Side-chain swaps in a nanobody designed against a GpW family protein

The target is a GpW family protein from Pseudomonadota, possibly a single domain of it.

Target sequence: MATIDERIAALEDAIATGAKKVIFHSGGTRREVEYHSLKDVREALNDLRARKSGRSRTILAALD

Starting nanobody, numbered sequentially along the chain: DVQLVESGGGLVQPGGSLRLSCAASGRSVSDLLTGWFRQAPGKAREFVVAIGPNIRFKDAVSLEGRFTISRDNAKNTVYLQINSLRPEDTAVYYCASPDDYDDDTVYEPEDYDYWGQGTLVTVSS

Structure prediction before any mutation:
């Protein structure tokens, strides 16, 4: 699987270049995620950044 | 609570095309992630392509450009168009949907909760 850092970098590069397609390698295979808009790419980036910190998943589980 | 029914499989010649349908009930396909998997004889079920509300997922199989996924919200149906069919495309094709997903869980059949019964595609050799 691509690391969370690799996925974040790919999304950052997509935003910088205006691309809605994000390409990375996972499990030895090339994978492509195509978003509808750059807004959706930015939302995915924000979610990954929160996941890297552990805050959104850990905090939501604790608030159950 | 989500039910999926595949159709459109059959016997086709190499180089031909086929459109598979995945009719959903219980929830709108506009709110679901719907994935297509295939299982050839003697092989594990493998991911082909998936479509969600604002997102598409592709990997080595679908990146060849022969597989196109689409959605018809009015018919609550997801389609898989397969072009330039080859004998190695012979498999049972399944559509599936998870209750919830992450970008890294959509490729694994074990992370999908609802499955259709499958539709057989046979490409003559």

All structures and binding outcomes here are computed predictions, with no experiment behind them.

In round 1, the model says p.Asp59Thr + p.Tyr107Leu likely diminishes binding. The binder's Asp59, in CDR2, only grazes target Arg30 and Arg31, while its Tyr107, in CDR3, rests against Arg31. The variant cannot be placed reliably, and either the lost charge or the lost ring could be responsible. The starting sequence remains the working design.

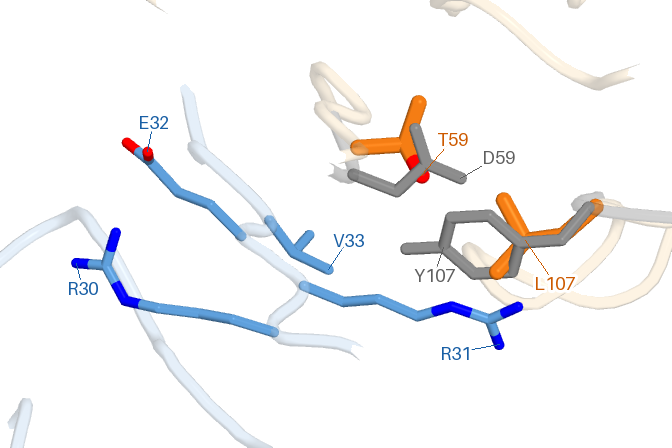
Swaps p.Asp59Thr + p.Tyr107Leu laid onto the earlier pose near target Arg30 and Arg31, with old side chains gray, new ones orange and target residues blue. Each close-up shows one of several predicted models, with close polar atoms joined by dashes; the text counts only contacts that most of the models share.

Under p.Asp59Arg, in round 2, the predicted interface becomes weaker. Its geometry is uncertain, but a positive charge beside target Arg30 and Arg31 is plausibly repelled where aspartate is attracted. Asp59 stays.

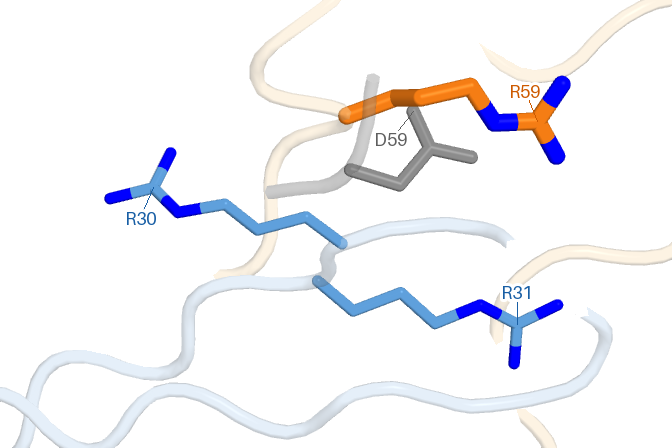
Swap p.Asp59Arg beside target Arg30 and Arg31.

With p.Asp104Phe, round 3 is expected to match the working design as a binder. Asp104, in CDR3, forms salt bridges with target Arg7 and Arg51. Phenylalanine gives these up, remains against Arg7 and reaches the target's nonpolar Leu11 and Phe24. Among other shifts, binder Asp102 picks up a salt bridge to Arg7. Hydrophobic gains appear to offset ionic losses, and the swap is not kept.

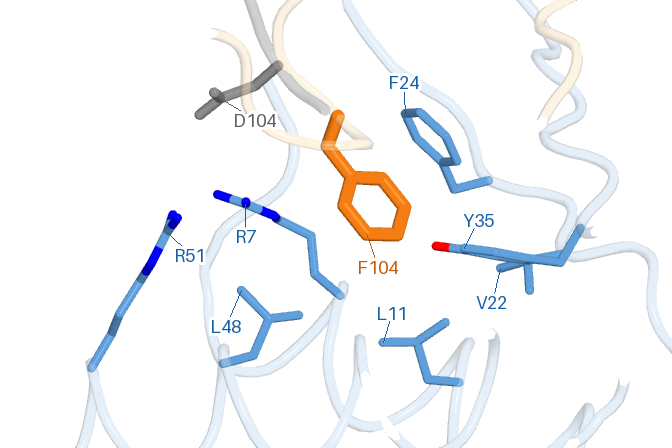
Swap p.Asp104Phe among target Arg7, Leu11, Phe24 and Arg51.

The predicted binding verdict for round 4, p.Ile55Arg + p.Tyr107Ile, is a decline. Ile55, in CDR2, lies against target Val33 and Tyr35, a nonpolar surface that would seem ill suited to arginine. Tyr107 also loses its ring beside target Arg31. With no dependable pose, the effects cannot be separated, and both swaps are dropped.

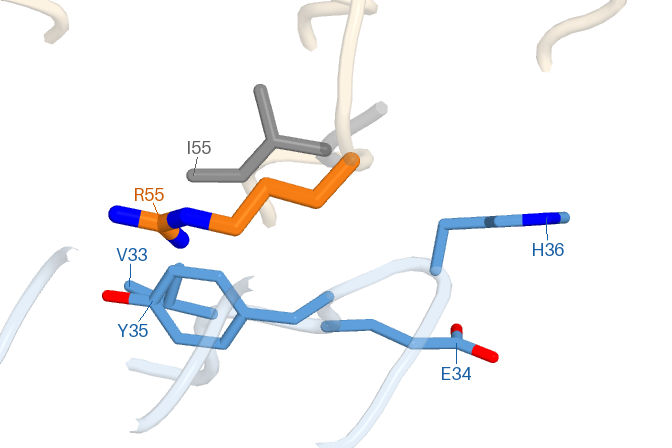
Swap p.Ile55Arg laid onto the earlier pose near target Val33 and Tyr35.

Against the working design, p.Arg56Lys + p.Asp102Arg in round 5 is computed to be about equivalent. Arg56, in CDR2, hydrogen-bonds backbone to backbone with target Glu34, which lysine could also do. Reversing the charge of Asp102, in CDR3, should break its salt bridge to target Arg51. The variant's placement is uncertain, so the tie goes unexplained, and neither swap is adopted.

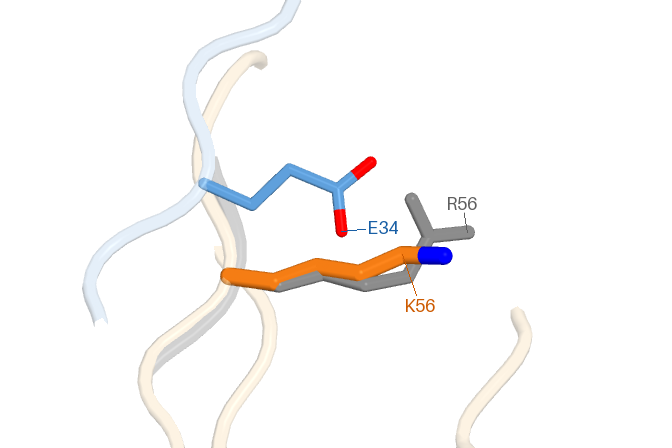
Swap p.Arg56Lys beside target Glu34.

According to the model, p.Tyr107Arg in round 6 likely reduces binding. No clear pose emerges, but replacing the ring that lies on target Arg31 with another arginine would bring like charges together. Tyr107 is retained.

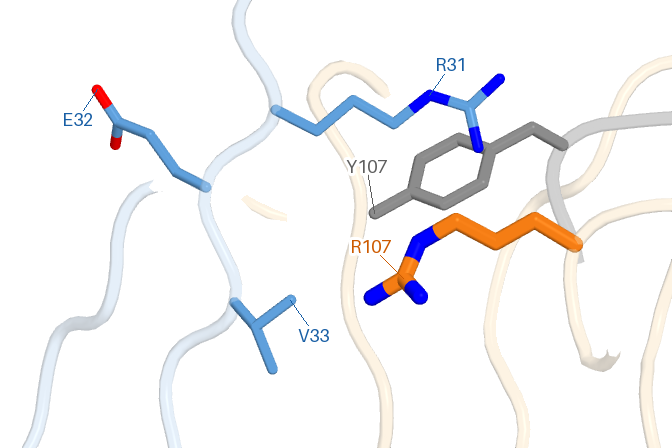
Swap p.Tyr107Arg near target Arg31, Glu32 and Val33.

Under p.Arg56Pro, in round 7, the interface is expected to weaken. Proline has no backbone amide hydrogen and restricts the chain, so it probably disrupts the pairing with target Glu34, although the variant cannot be positioned with confidence. Arg56 stays.

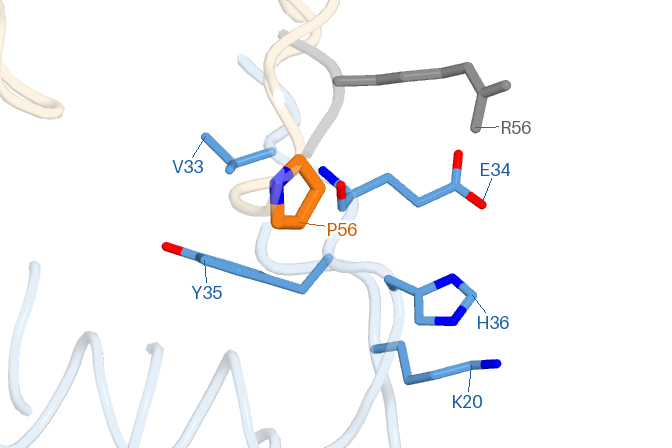
Swap p.Arg56Pro laid onto the earlier pose near target Val33, Glu34 and Tyr35.

If p.Lys58Trp + p.Tyr107Trp goes ahead in round 8, the working design is predicted to remain the better binder. Lys58, in CDR2, pairs its backbone with target Glu32 and also leans on that residue, while Tyr107 covers target Arg31. Two bulky indoles may crowd this strand, but the pose is unresolved and neither can be singled out. Both are discarded.

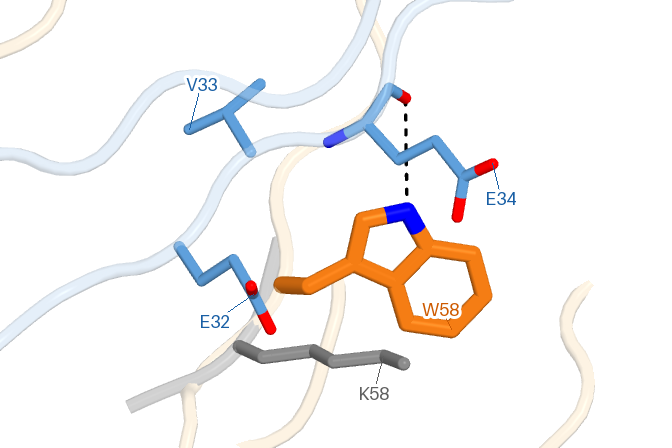
Swap p.Lys58Trp near target Glu32, Val33 and Glu34.

For round 9, p.Ile55Val + p.Asp104Phe, the computed verdict is improved binding. The shorter Val55 keeps target Tyr35 but leaves Val33. Phe104 again trades away the salt bridges, now settling among target Arg7, Ala10, Leu11, Val22 and Phe24. Target Arg51 loses its bridge to binder Asp102 but gains one to Asp100, along with a hydrogen bond to the Tyr101 backbone. Since Phe104 alone only ties, valine appears to contribute, perhaps by letting the loops reseat, though it is not tested alone. The pair becomes the working design.

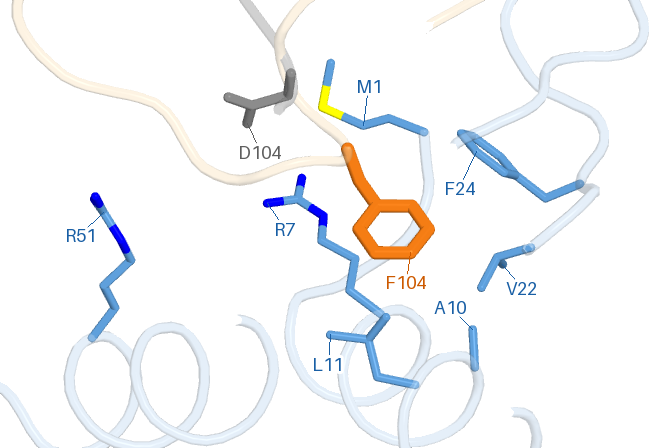
Swap p.Asp104Phe among target Arg7, Ala10, Leu11, Val22 and Phe24.

Compared with this design, p.Asn54Val in round 10 is predicted to bind more weakly. Both residues at this CDR2 position bond to the backbone of target His36 and touch Asp40. Elsewhere, binder Asp102 regains its bridge to target Arg51 and leaves Leu48. These contacts do not clearly explain the loss, though a polar amide may suit Asp40 better. Asn54 is kept.

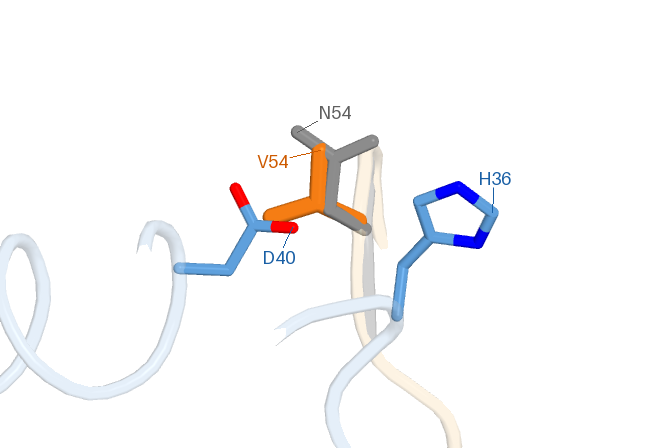
Swap p.Asn54Val beside target His36 and Asp40.

From what the model says, p.Lys58Asn in round 11 likely has little effect on binding. Asparagine preserves the backbone pairing with target Glu32 and adds another hydrogen bond to it, without evident benefit. The swap is not carried forward.

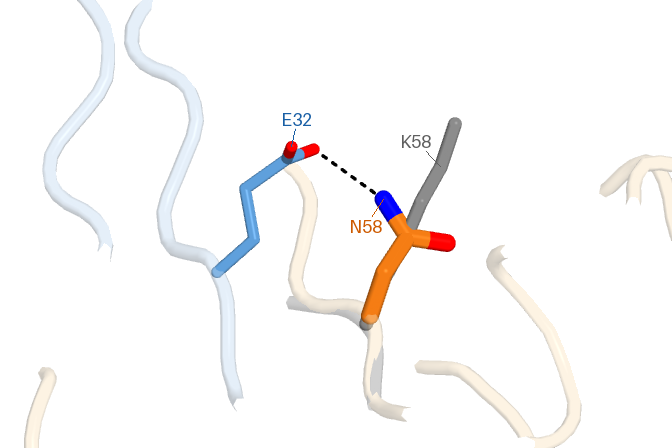
Swap p.Lys58Asn beside target Glu32.

Under p.Lys58Asp, in round 12, the modelled interface becomes stronger. The backbone pairing with target Glu32 is unchanged and nothing new forms, so the contacts do not account for the gain. Longer-range attraction to the target's Arg30 and Arg31 is one possibility. Asp58 joins the working design.

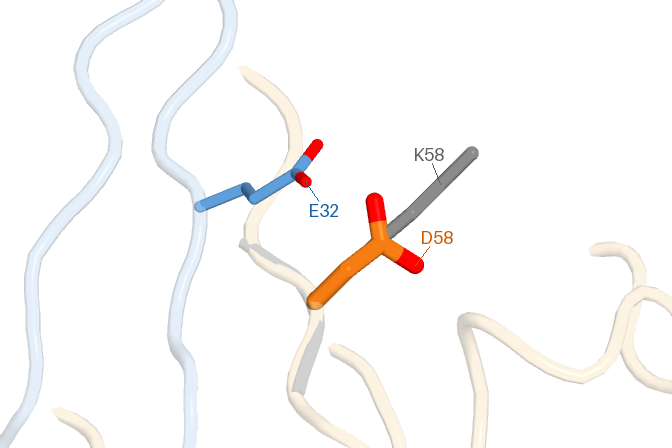
Swap p.Lys58Asp beside target Glu32.

With p.Tyr107Phe, round 13 is expected to outperform the working design. Tyr107 by now lies on target Phe24 and Arg31 and hydrogen-bonds to the Glu32 backbone. Phenylalanine loses that bond, keeps both other contacts and adds Val33. The site appears to favor a plain ring that fits closely against nonpolar neighbors. Phe107 is carried forward.

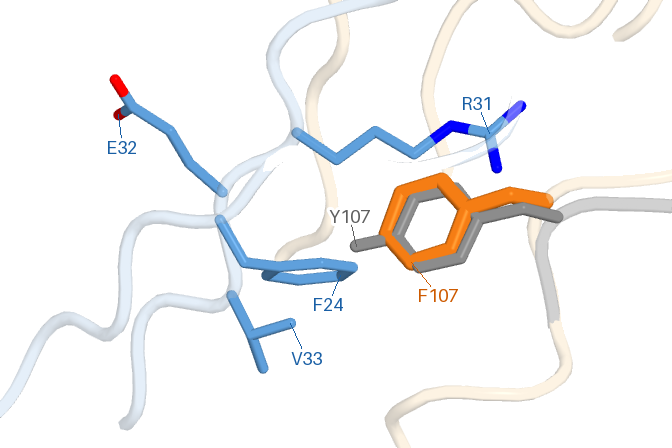
Swap p.Tyr107Phe among target Phe24, Arg31, Glu32 and Val33.

The predicted verdict on p.Phe57Asn, in round 14, is much worse binding. Phe57, in CDR2, covers target Val33 in the middle of the paired strand. A small polar residue probably cannot replace that hydrophobic contact, and the model finds no convincing pose. Phe57 stays.

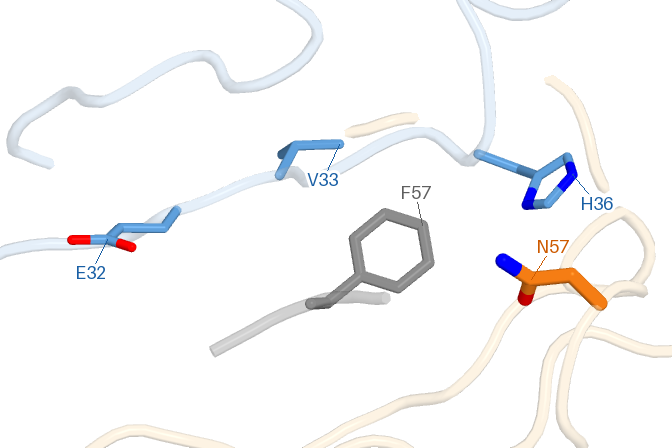
Swap p.Phe57Asn laid onto the earlier pose near target Val33.

Set against the working design, p.Asp102Gly + p.Phe107Met in round 15 is computed to be far weaker. Glycine removes a side chain that forms a salt bridge with target Arg7 and touches Leu48 and Arg51. Methionine replaces the ring on target Phe24, Arg31 and Val33 with a flexible chain. Either could explain the decline, the pose is uncertain, and both are rejected.

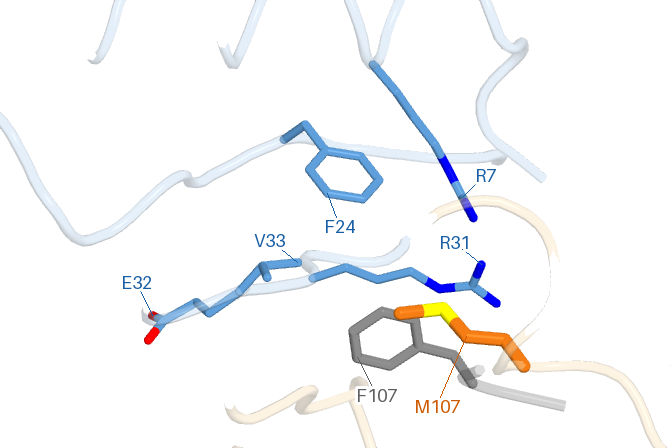
Swap p.Phe107Met near target Phe24, Arg31 and Val33.

The model indicates that p.Asp58Leu + p.Asp103Glu, in round 16, likely diminishes binding greatly. Leu58 keeps the backbone pairing and touches target Glu34, but gives up the charge introduced in round 12. In CDR3, Glu103 retains aspartate's hydrogen bond and packing with target Tyr35 and extends to Val33. Meanwhile, binder Phe104 loses target Leu11, and Phe107 loses Val33. The longer glutamate may displace these rings, but its share is not isolated. Neither swap is kept.

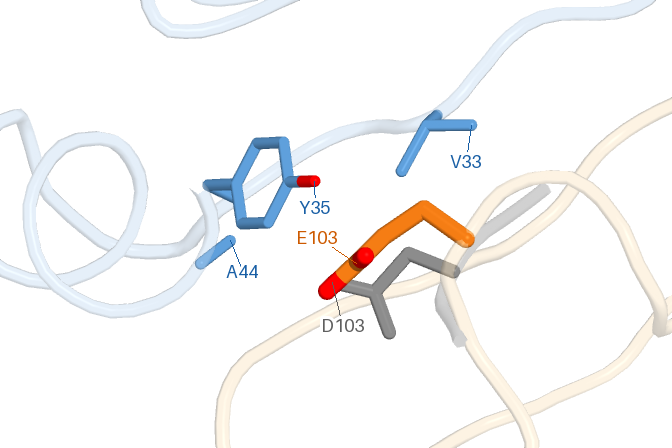
Swap p.Asp103Glu near target Val33, Tyr35 and Ala44.

Under p.Arg56Asn + p.Phe107Tyr, in round 17, the predicted interface becomes far weaker. Arg56 now has a salt bridge to target Glu34 as well as its backbone bond, and asparagine cannot supply that charge. Tyrosine undoes round 13 beside target Phe24 and Val33. Both may contribute, though no trustworthy pose is available, and the working design stands.

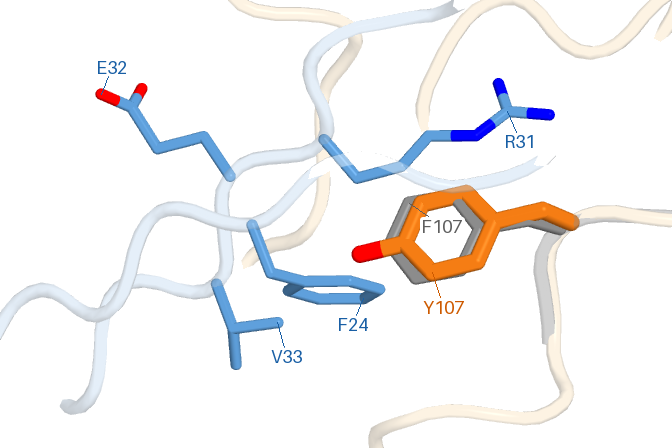
Swap p.Phe107Tyr near target Phe24, Arg31 and Val33.

If p.Asp59Arg + p.Thr105Ile goes ahead in round 18, the working design is expected to be much the better binder. Asp59 only brushes target Thr29, Arg30 and Arg31, and Thr105, in CDR3, has just a marginal contact with target Arg7. The variant's position is unclear. Charge repulsion would agree with round 2, but the role of isoleucine is unknown. Both swaps are dropped.

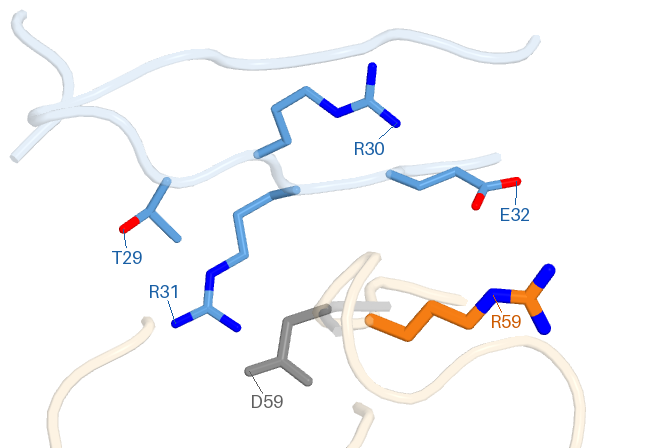
Swap p.Asp59Arg near target Thr29, Arg30 and Arg31.

For round 19, p.Arg56Val + p.Asp100Tyr, the computed verdict is sharply worsened binding. Val56 keeps the backbone bond to target Glu34 but loses the salt bridge. Asp100, in CDR3, bridges to target Arg51 and hydrogen-bonds to Thr58, whereas tyrosine merely skims Thr58. Binder Asp102 takes over Arg51 but leaves Leu48, Tyr101 loses its bond to Arg51, and Phe107 slips off target Val33. The combined losses plausibly explain the result, and neither swap is adopted.

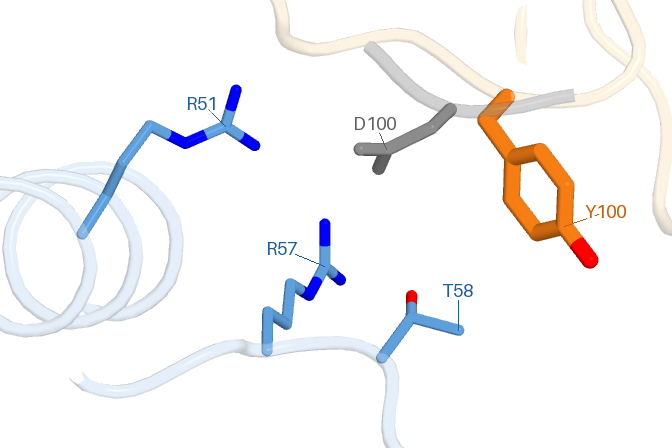
Swap p.Asp100Tyr near target Arg51, Arg57 and Thr58.

The best design overall is that of round 13, carrying p.Ile55Val + p.Lys58Asp + p.Asp104Phe + p.Tyr107Phe. It has a confidently modelled interface and is predicted to bind far better than the start.

Final nanobody sequence: DVQLVESGGGLVQPGGSLRLSCAASGRSVSDLLTGWFRQAPGKAREFVVAIGPNVRFDDAVSLEGRFTISRDNAKNTVYLQINSLRPEDTAVYYCASPDDYDDFTVFEPEDYDYWGQGTLVTVSS

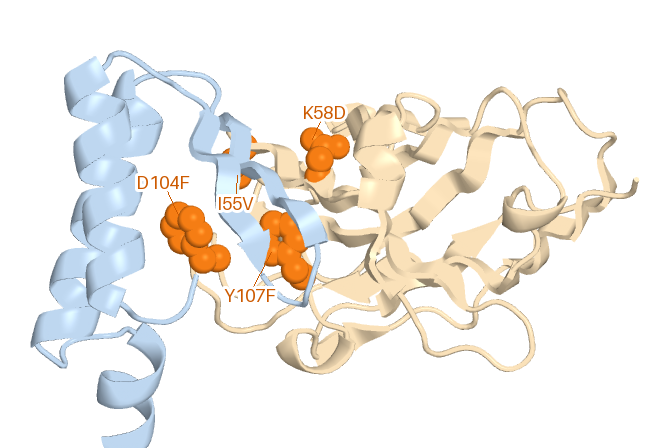
The final complex, with the target pale blue, the binder pale orange and the side chains that differ from the start as orange spheres.

The predictions favor a binder that pairs with the target's exposed strand and covers the adjacent nonpolar patch. Binder positions 54, 56, 58 and 60 make backbone bonds to target His36, Glu34, Glu32 and Arg30, respectively. Along this stretch, the preferred side chains are a polar Asn54, a compact Val55 on target Tyr35, an aromatic Phe57 on Val33, a positive Arg56 opposite Glu34, and aspartates at 58 and 59.

In CDR3, the predictions favor Phe104, together with Val55, to occupy the patch around target Leu11, Val22, Phe24 and Leu48, and Phe107 to cover Phe24, Arg31 and Val33. Acidic binder residues surround these rings, with Asp100 at target Arg51, Asp102 at Arg7, Asp103 at Tyr35 and Glu108 at Arg31, although their individual importance is not established. The predictions disfavor arginine at 59 or 107, proline at 56, valine at 54 and a small polar residue at 57.